Researcher: The target is a carrier domain-containing protein from Chloroflexota: MPSQIDQPLVEEIQALLADAMKVPIEMVTADLTFGDLPQWDSLGHMEILMRLEEKYGVEVNAETIARLVSIPEILQFLKENEHE

The starting binder is a nanobody, numbered sequentially along its chain: QVQLVETGGGLVQTGGSLRLSCKASGRTFNLVVMGWFRQAPGKERDFVAKIFLTGGYITYADSVKGRFTISRDNASNMVYLLMNNLKPEDTAVYYCAALQITELGPGGPIIDEYWGQGTQVTVSS

This is the structural model for those sequences.
Amino acid sequence: MPSQIDQPLVEEIQALLADAMKVPIEMVTADLTFGDLPQWDSLGHMEILMRLEEKYGVEVNAETIARLVSIPEILQFLKENEHE
Amino acid sequence: QVQLVETGGGLVQTGGSLRLSCKASGRTFNLVVMGWFRQAPGKERDFVAKIFLTGGYITYADSVKGRFTISRDNASNMVYLLMNNLKPEDTAVYYCAALQITELGPGGPIIDEYWGQGTQVTVSS
């Protein structure tokens, strides 16, 4: 579970995922994981990654495609790379 | 399996242009990202440009923005790199690369990565 100090970033990520997958925001819980929604398929996944690259500078490559499969993983990755 | 073959390299003068081509063959479904990398002698392989299968989203390395153009023809499984205003520092072996999502497993997407053999680009002064 993300901490309260991370809440604004979590909310941004939730909104990004909801828009990318074209689902209501209430379906995107803070612990949402690949496989929880049928809309998080191959197309949805690449749409999420594209938006993460545009908004946060996430490099889309084999590592990030495989790793960034949940909101906790996305949050952790962004925190690890904020000093780069 | 996917095979990538680059063509179009060669020797060109500073300020000149080249167009690289990359043909993907084999099981070419769901090549979600294709792109170009380059490696100059004694240096690490550097990112040049990439293009997504859907949406046409494109990213360039800062050093080539405004000079290079990537494009993709999904019907022919081709990716191109148009290189204009070439400089000696563009001299490198240029590699085509592709990322394929082959299936959606229980732990997430399964990614295969493919590389071509490379094509030499030499920019003379």
């Amino acid at each position: 579970m993300p901490s309260q100090i991370d809440q604004p970033l979590v909310e941004e990520i939730q909104a990004l995922l909801a828009d990318a997958m074209k689902v209501p925001i209430e379906m995107v819980t803070a612990d949402l994981t690949f496989g929880d929604l049928p809309q998080w398929d191959s197309l949805g996944h690449m749409e999420i990654l594209m938006r993460l690259e545009e908004k946060y500078g996430v490099e889309v490559n084999a590592e990030t495609i495989a790793r960034l499969v949940s909101i906790p993983e996305i949050l952790q990755f962004l925190k690890e790379n904020e000093h780069e | 399996q996917v095979q990538l073959v680059e063509t179009g390299g060669g020797l060109v003068q500073t300020g000149g242009s080249l167009r690289l081509s990359c043909k993907a063959s084999g099981r070419t479904f769901n090549l979600v990202v294709m792109g170009w990398f380059r490696q100059a002698p004694g240096k690490e392989r550097d990112f040049v440009a990439k293009i997504f299968l859907t949406g046409g989203y494109i990213t360039y390395a800062d050093s080539v923005k405004g000079r290079f153009t990537i494009s993709r023809d999904n019907a022919s499984n081709m990716v191109y790199l148009l290189m204009n205003n070439l400089k000696p520092e563009d001299t490198a072996v240029y590699y085509c690369a592709a990322l394929q999502i082959t299936e959606l497993g229980p732990g997430g997407p399964i990614i295969d990565e493919y590389w071509g053999q490379g094509t030499q680009v030499t920019v003379s002064s």

Modeller: All structures and outcomes here come from computation, not laboratory measurement.

Researcher: What does the swap N30G do? In the binder's CDR1, N30 hydrogen-bonds to target S42.

Modeller: The modelled interface is essentially unchanged, so the starting design remains the template. Glycine makes no lasting contact, which suggests that the bond contributes little.

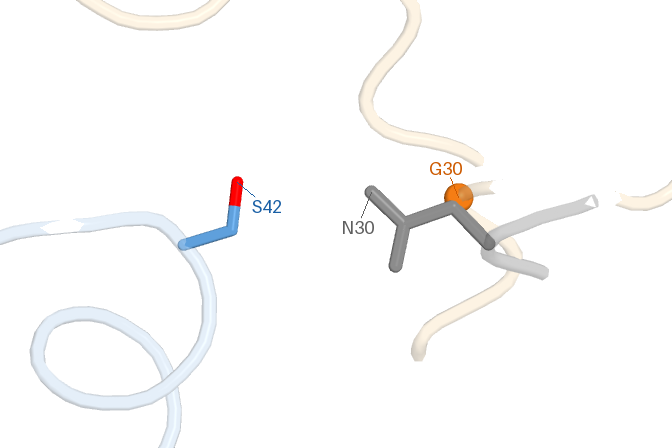
N30G beside target S42, with the old side chain gray, the new one orange and target residues blue. In every panel, a dashed line is a polar contact in that particular model; some don't hold up in repeat predictions, and the text doesn't count them.

Researcher: What about N30Q, V32L, I101V and L104M together? Besides N30's bond, binder V32 and CDR3's I101 rest on target M46, while L104 meets target F34, D41 and S42.

Modeller: The modelled interface deteriorates sharply. This variant has no reliable pose, so its contacts cannot explain the loss, and no single swap can be blamed.

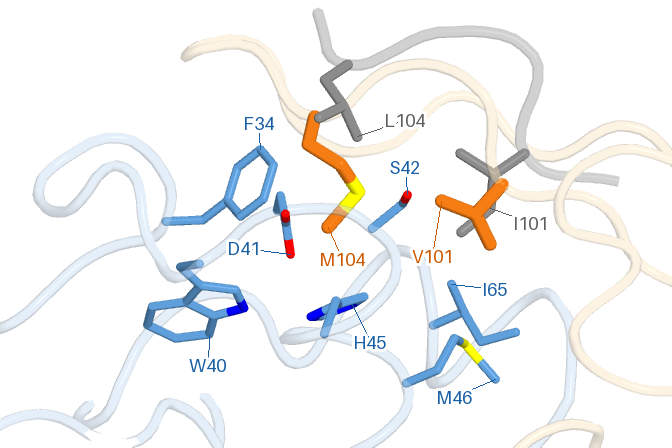
L104M and I101V near target F34, S42, H45 and M46.

Researcher: And K50T, L104M, P109Y and E113L? In CDR2, K50 forms a salt bridge with target E53 and bonds to target V60's backbone. In CDR3, L104 lies as before, P109 meets target F34 and I65, and E113 grazes target A62.

Modeller: Again the modelled interface deteriorates severely, with no dependable placement of the binder. Both this variant and the previous one contain L104M, but neither isolates it.

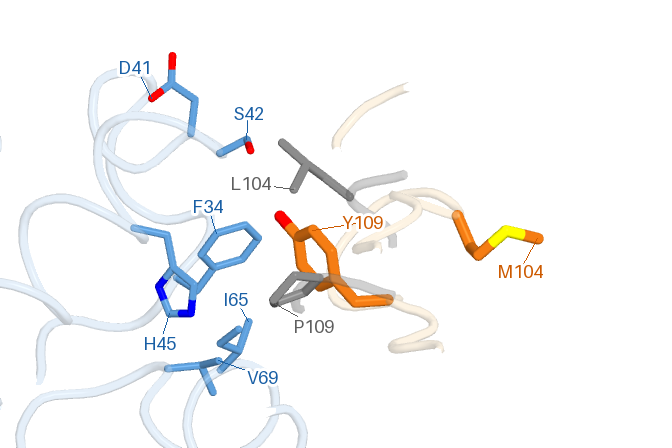
P109Y and L104M, overlaid on the template's pose, near target F34, S42 and I65.

Researcher: What happens with T59G? This CDR2 threonine only brushes target E53.

Modeller: The modelled interface deteriorates. Glycine has no stable contact, although binder P109 gains target V69. The contacts hardly explain the loss; perhaps threonine's branched side chain steadies the binder's strand.

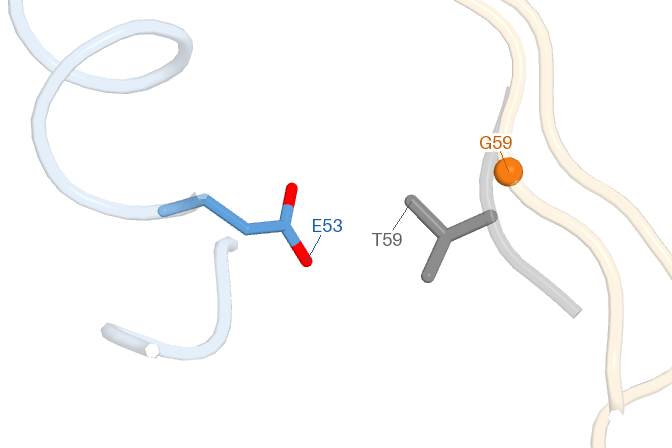
T59G beside target E53.

Researcher: How about I111V? In CDR3, I111 sits against A62, I65 and A66 on a target helix.

Modeller: The modelled interface improves greatly, and this variant becomes the template. Valine keeps the same partners. Binder I101 gains target I65, while K50 loses its bond to target V60 and P109 leaves target F34. Being one carbon smaller, valine may fit this shallow, nonpolar patch more comfortably.

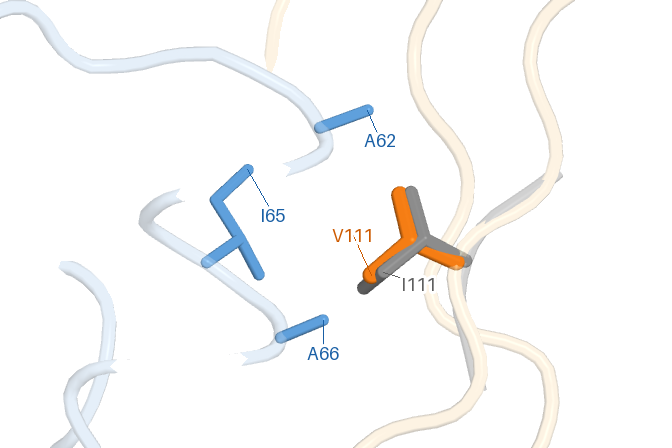
I111V against target A62, I65 and A66.

Researcher: What of Y57N, T59Y, P106F and V111Y? CDR2's Y57 lies across target M50, E53 and E54, hydrogen-bonding to E53. Binder T59 and P106 skim target E53 and F34 respectively, and V111 occupies that nonpolar patch.

Modeller: A large deterioration of the modelled interface follows, and the pose is uncertain. Tyrosine could be too bulky at 111, but the other swaps may matter as much.

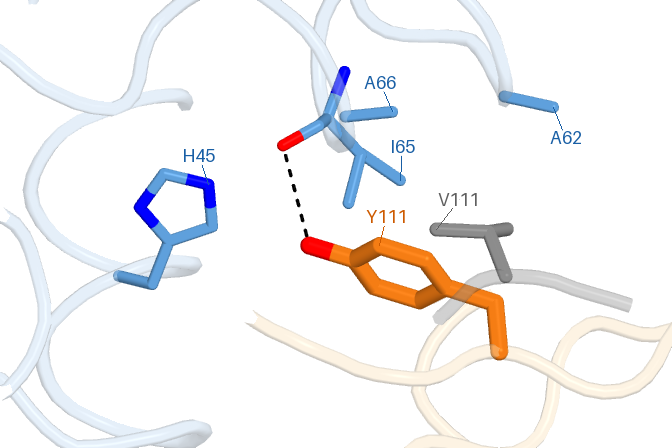
V111Y near target H45, A62, I65 and A66.

Researcher: Suppose we combine G55Q in CDR2 with L99I, I101L and G105P in CDR3. G55 has no regular partner. L99 touches target N61 and A62, I101 touches target S42 and I65, and G105 grazes target F34.

Modeller: The modelled interface improves, making this the template. Q55 hydrogen-bonds to target E47 and lies against it and M50. I99 adds target I65, L101 adds target M46, and P105 makes no consistent contact.

Elsewhere, binder K50, E103 and P109 gain packing against target V60, D41 and F34 respectively. Binder N30 and Y57 lose their hydrogen bonds, and L104 leaves F34. Glutamine's reach and fuller hydrophobic coverage may outweigh those losses, though the credit cannot be divided.

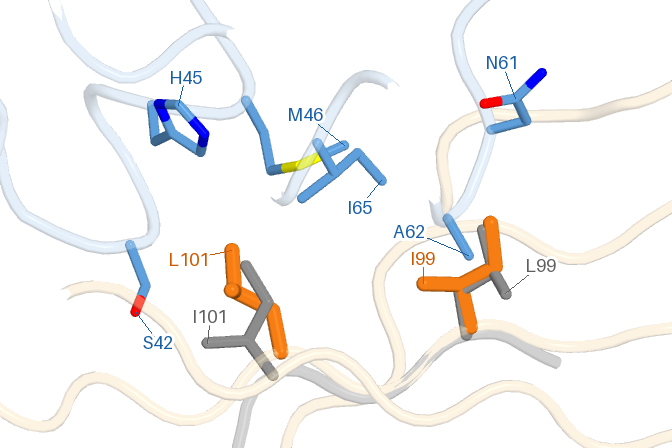
I101L and L99I near target S42, M46, N61, A62 and I65.

Researcher: Does T102I matter? This CDR3 threonine scarcely reaches target S42.

Modeller: The modelled interface holds level, and the template keeps threonine. Isoleucine finds no steady partner, so its extra hydrophobic surface probably goes unused.

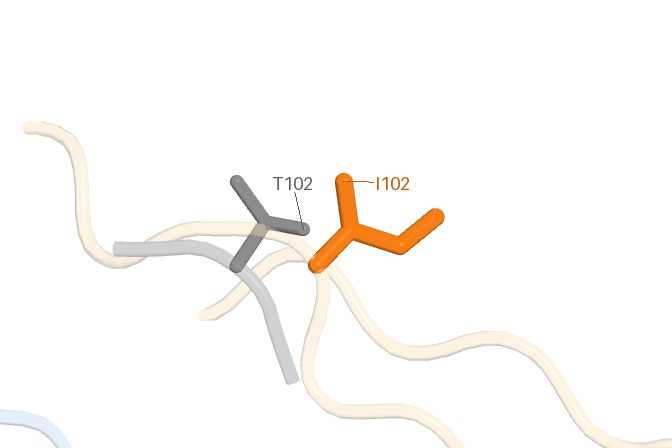
T102I, with no target residue near enough to draw.

Researcher: And P109G? Binder P109 now nestles against target F34 and V69.

Modeller: This swap makes the modelled interface deteriorate. Glycine holds neither partner, and binder K50, I99 and E103 lose packing against target V60, A62 and D41 respectively. Proline probably supplies both a compact nonpolar surface and stiffness for CDR3.

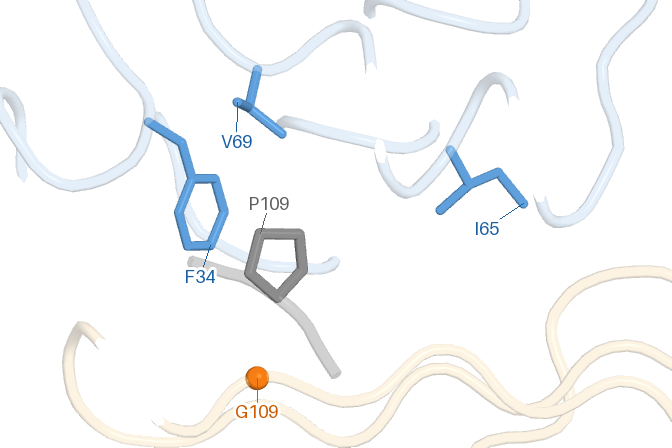
P109G near target F34, I65 and V69.

Researcher: What about I99E, T102M, P109L and V111T, all in CDR3? I99 contacts target N61, A62 and I65, and T102 brushes target S42. P109 meets target F34 and V69, and V111 covers target A62, I65 and A66.

Modeller: The modelled interface deteriorates heavily. E99 keeps its partners and bonds to target A62's backbone, but L109 loses V69, T111 loses A62, and M102 has no lasting contact. Binder T54 and E103 gain contacts while K50, Q55 and Y57 shed some. Putting polar groups on the nonpolar patch may cost more than new hydrogen bonds repay.

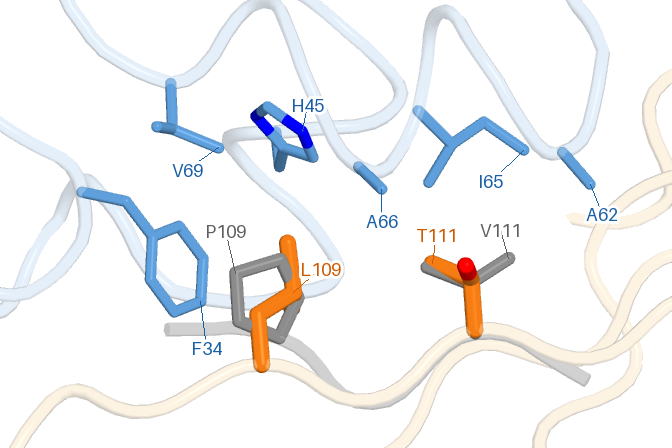
P109L and V111T near target F34, A62, I65, A66 and V69.

Researcher: How do F52L, Y57L, L101R and T102F fare? CDR2's F52 covers target M46, M50 and V60, and Y57 spans target M50, E53 and E54. Binder L101 meets target S42, M46 and I65, while T102 skims S42.

Modeller: The modelled interface deteriorates drastically, and no trustworthy pose emerges. Removing the aromatic rings or placing a charge among hydrophobic residues could be responsible, but that is conjecture.

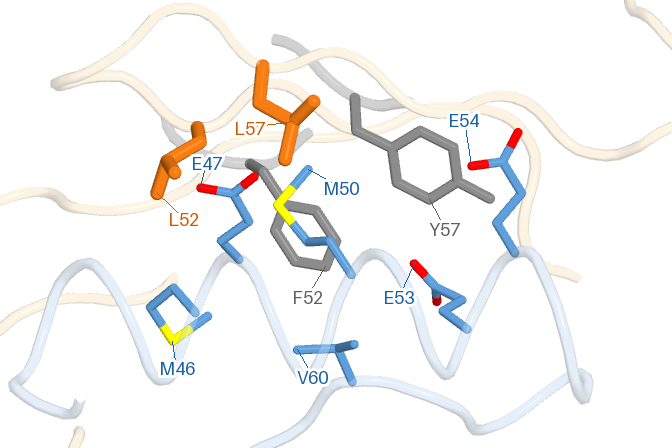
F52L and Y57L near target M46, M50, E53, E54 and V60.

Researcher: What about Y57R alone, replacing the binder's ring over target M50, E53 and E54?

Modeller: The modelled interface deteriorates. Arginine retains M50 and forms a salt bridge with E54, and binder T59 bonds to E53. However, packing on E53 from position 57 disappears, binder K50 leaves target V60, and Q55 stops packing against target E47. A flat ring seems to suit this surface better than a flexible, charged chain.

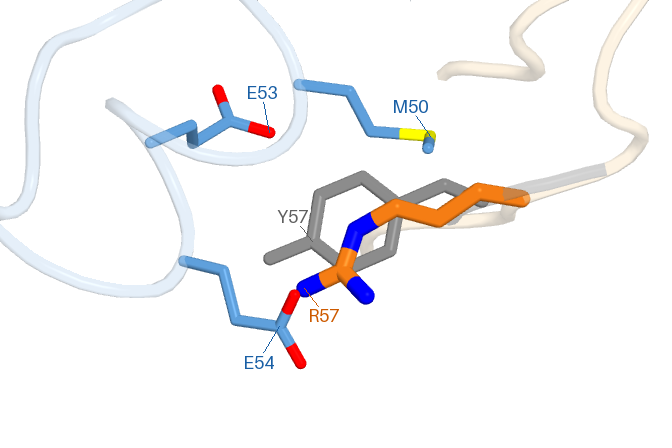
Y57R beside target M50, E53 and E54.

Researcher: And K50H? Binder K50 pairs with the charge of target E53 and leans on target V60.

Modeller: There is little change in the modelled interface, so lysine stays. Histidine hydrogen-bonds to E53 and keeps V60. Binder F52 and T59 also engage E53, while I99 loses target A62. A hydrogen-bonding partner may serve here about as well as a salt bridge.

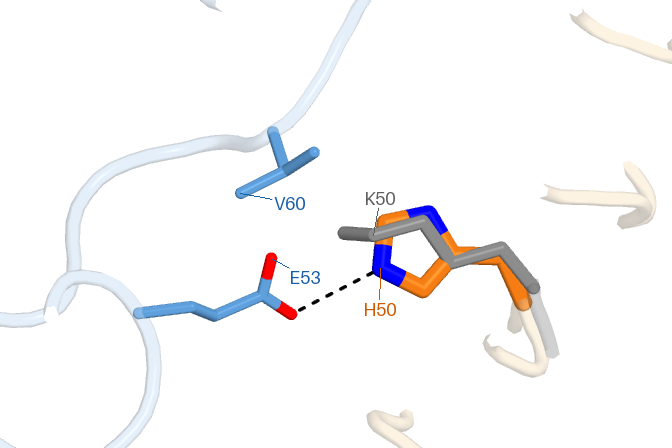
K50H beside target E53 and V60.

Researcher: What does T102H do, at the binder position that grazes target S42?

Modeller: The modelled interface neither improves nor deteriorates appreciably, and the template stands. Histidine also just brushes S42. Binder L104 gains target D41, S42 and H45, while I99, E103 and P109 lose contacts, apparently an even trade.

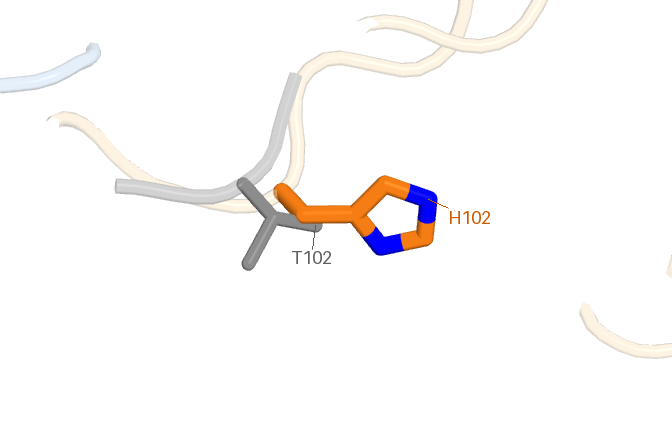
T102H, with no target residue within drawing range.

Researcher: Consider F52L, Y57L, T59R and L101Y. Binder F52 covers target M46, M50 and V60; Y57 spans target M50, E53 and E54; T59 rests on E53; and L101 meets target S42, M46 and I65.

Modeller: The modelled interface deteriorates by a wide margin, and the binder shifts. L52 trades V60 for target E47, and L57 keeps only M50. R59 forms salt bridges with E53 and E54, while Y101 bonds to S42's backbone but loses I65. Binder Q55 also loses its packing. The new polar contacts seemingly cannot make up for the disturbed hydrophobic fit.

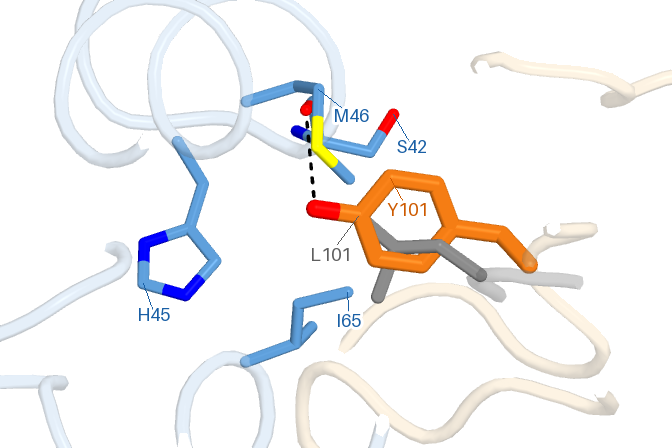
L101Y near target S42, H45, M46 and I65.

Researcher: What about V33I, T54A, P106G and I110K? CDR1's V33 grazes target M46, and CDR2's T54 grazes target L43. In CDR3, P106 and I110 have no regular partners.

Modeller: Here the modelled interface improves, and the variant becomes the template. I33 settles against M46, A54 still only brushes L43, and G106 and K110 stay free of steady contact. Binder L101 gains target H45, and E103 hydrogen-bonds to target S42. Better coverage of M46 or an adjusted CDR3 could explain the gain, but no swap is isolated.

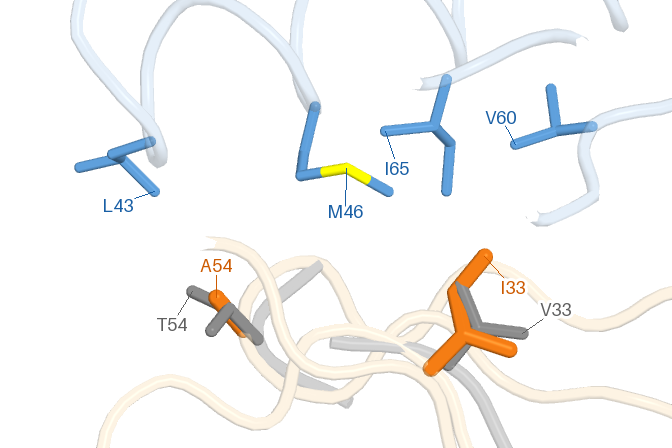
V33I and T54A near target L43, M46, V60 and I65.

Researcher: And K50Y, Y57R, L101M and P109M? Binder K50 engages target E53 and V60, and Y57 covers target M50 and E53. L101 meets target S42, H45, M46 and I65, and P109 touches target F34 and V69.

Modeller: The modelled interface deteriorates. Y50 bonds to E53 but loses V60, and R57 forms salt bridges with target E53 and E54. M101 trades I65 for F34, while M109 trades V69 for H45 and I65. Y57R is unfavorable alone on the previous template, so it may contribute here too.

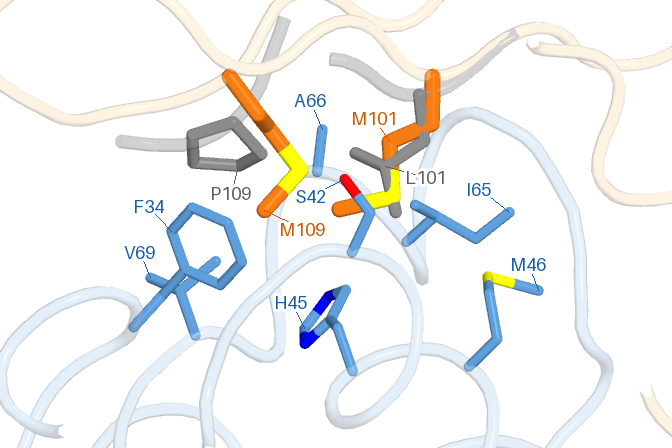
L101M and P109M near target F34, H45, M46, I65 and V69.

Researcher: Which design is best overall?

Modeller: The template carrying V33I, T54A, G55Q, L99I, I101L, G105P, P106G, I110K and I111V. Its modelled interface is confidently placed and greatly improved over the start: QVQLVETGGGLVQTGGSLRLSCKASGRTFNLVIMGWFRQAPGKERDFVAKIFLAQGYITYADSVKGRFTISRDNASNMVYLLMNNLKPEDTAVYYCAAIQLTELPGGGPKVDEYWGQGTQVTVSS

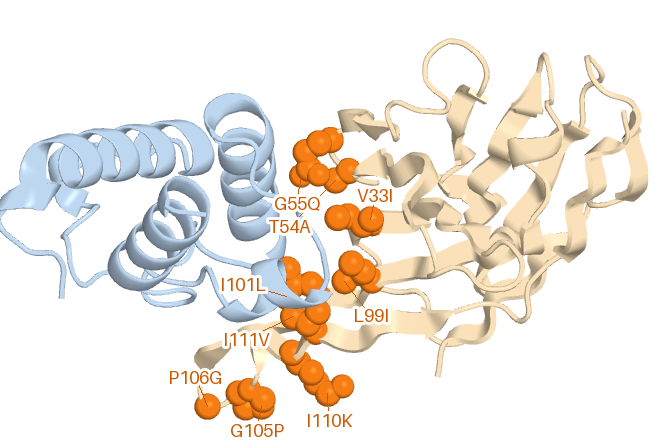
The final complex, with the target pale blue, the binder pale orange and side chains changed from the start as orange spheres.

Researcher: What does this target want from a binder?

Modeller: The predictions favor closely fitted nonpolar side chains. Valine at binder 111 over target A62, I65 and A66 is the clearest single gain, and proline at 109 beats glycine against target F34 and V69. In the best design, binder V32, I33, F52 and L101 surround target M46, while I99 and L101 meet target I65, though their individual contributions are unresolved.

Along the target's acidic edge, the predictions favor tyrosine at binder 57 over M50 and E53, with lysine or histidine at 50 engaging E53. Binder Q55, bonding to target E47, and E103, bonding to target S42, accompany the gains. Binder positions 30 and 102 tolerate the single swaps tried.

The predictions argue against glycine at binder 59 or 109, and against giving up Y57's ring for a salt bridge. More tentatively, since the evidence comes from combined swaps, they disfavor shrinking F52, placing bulky or polar residues at 111, and putting charges at 99 or 101.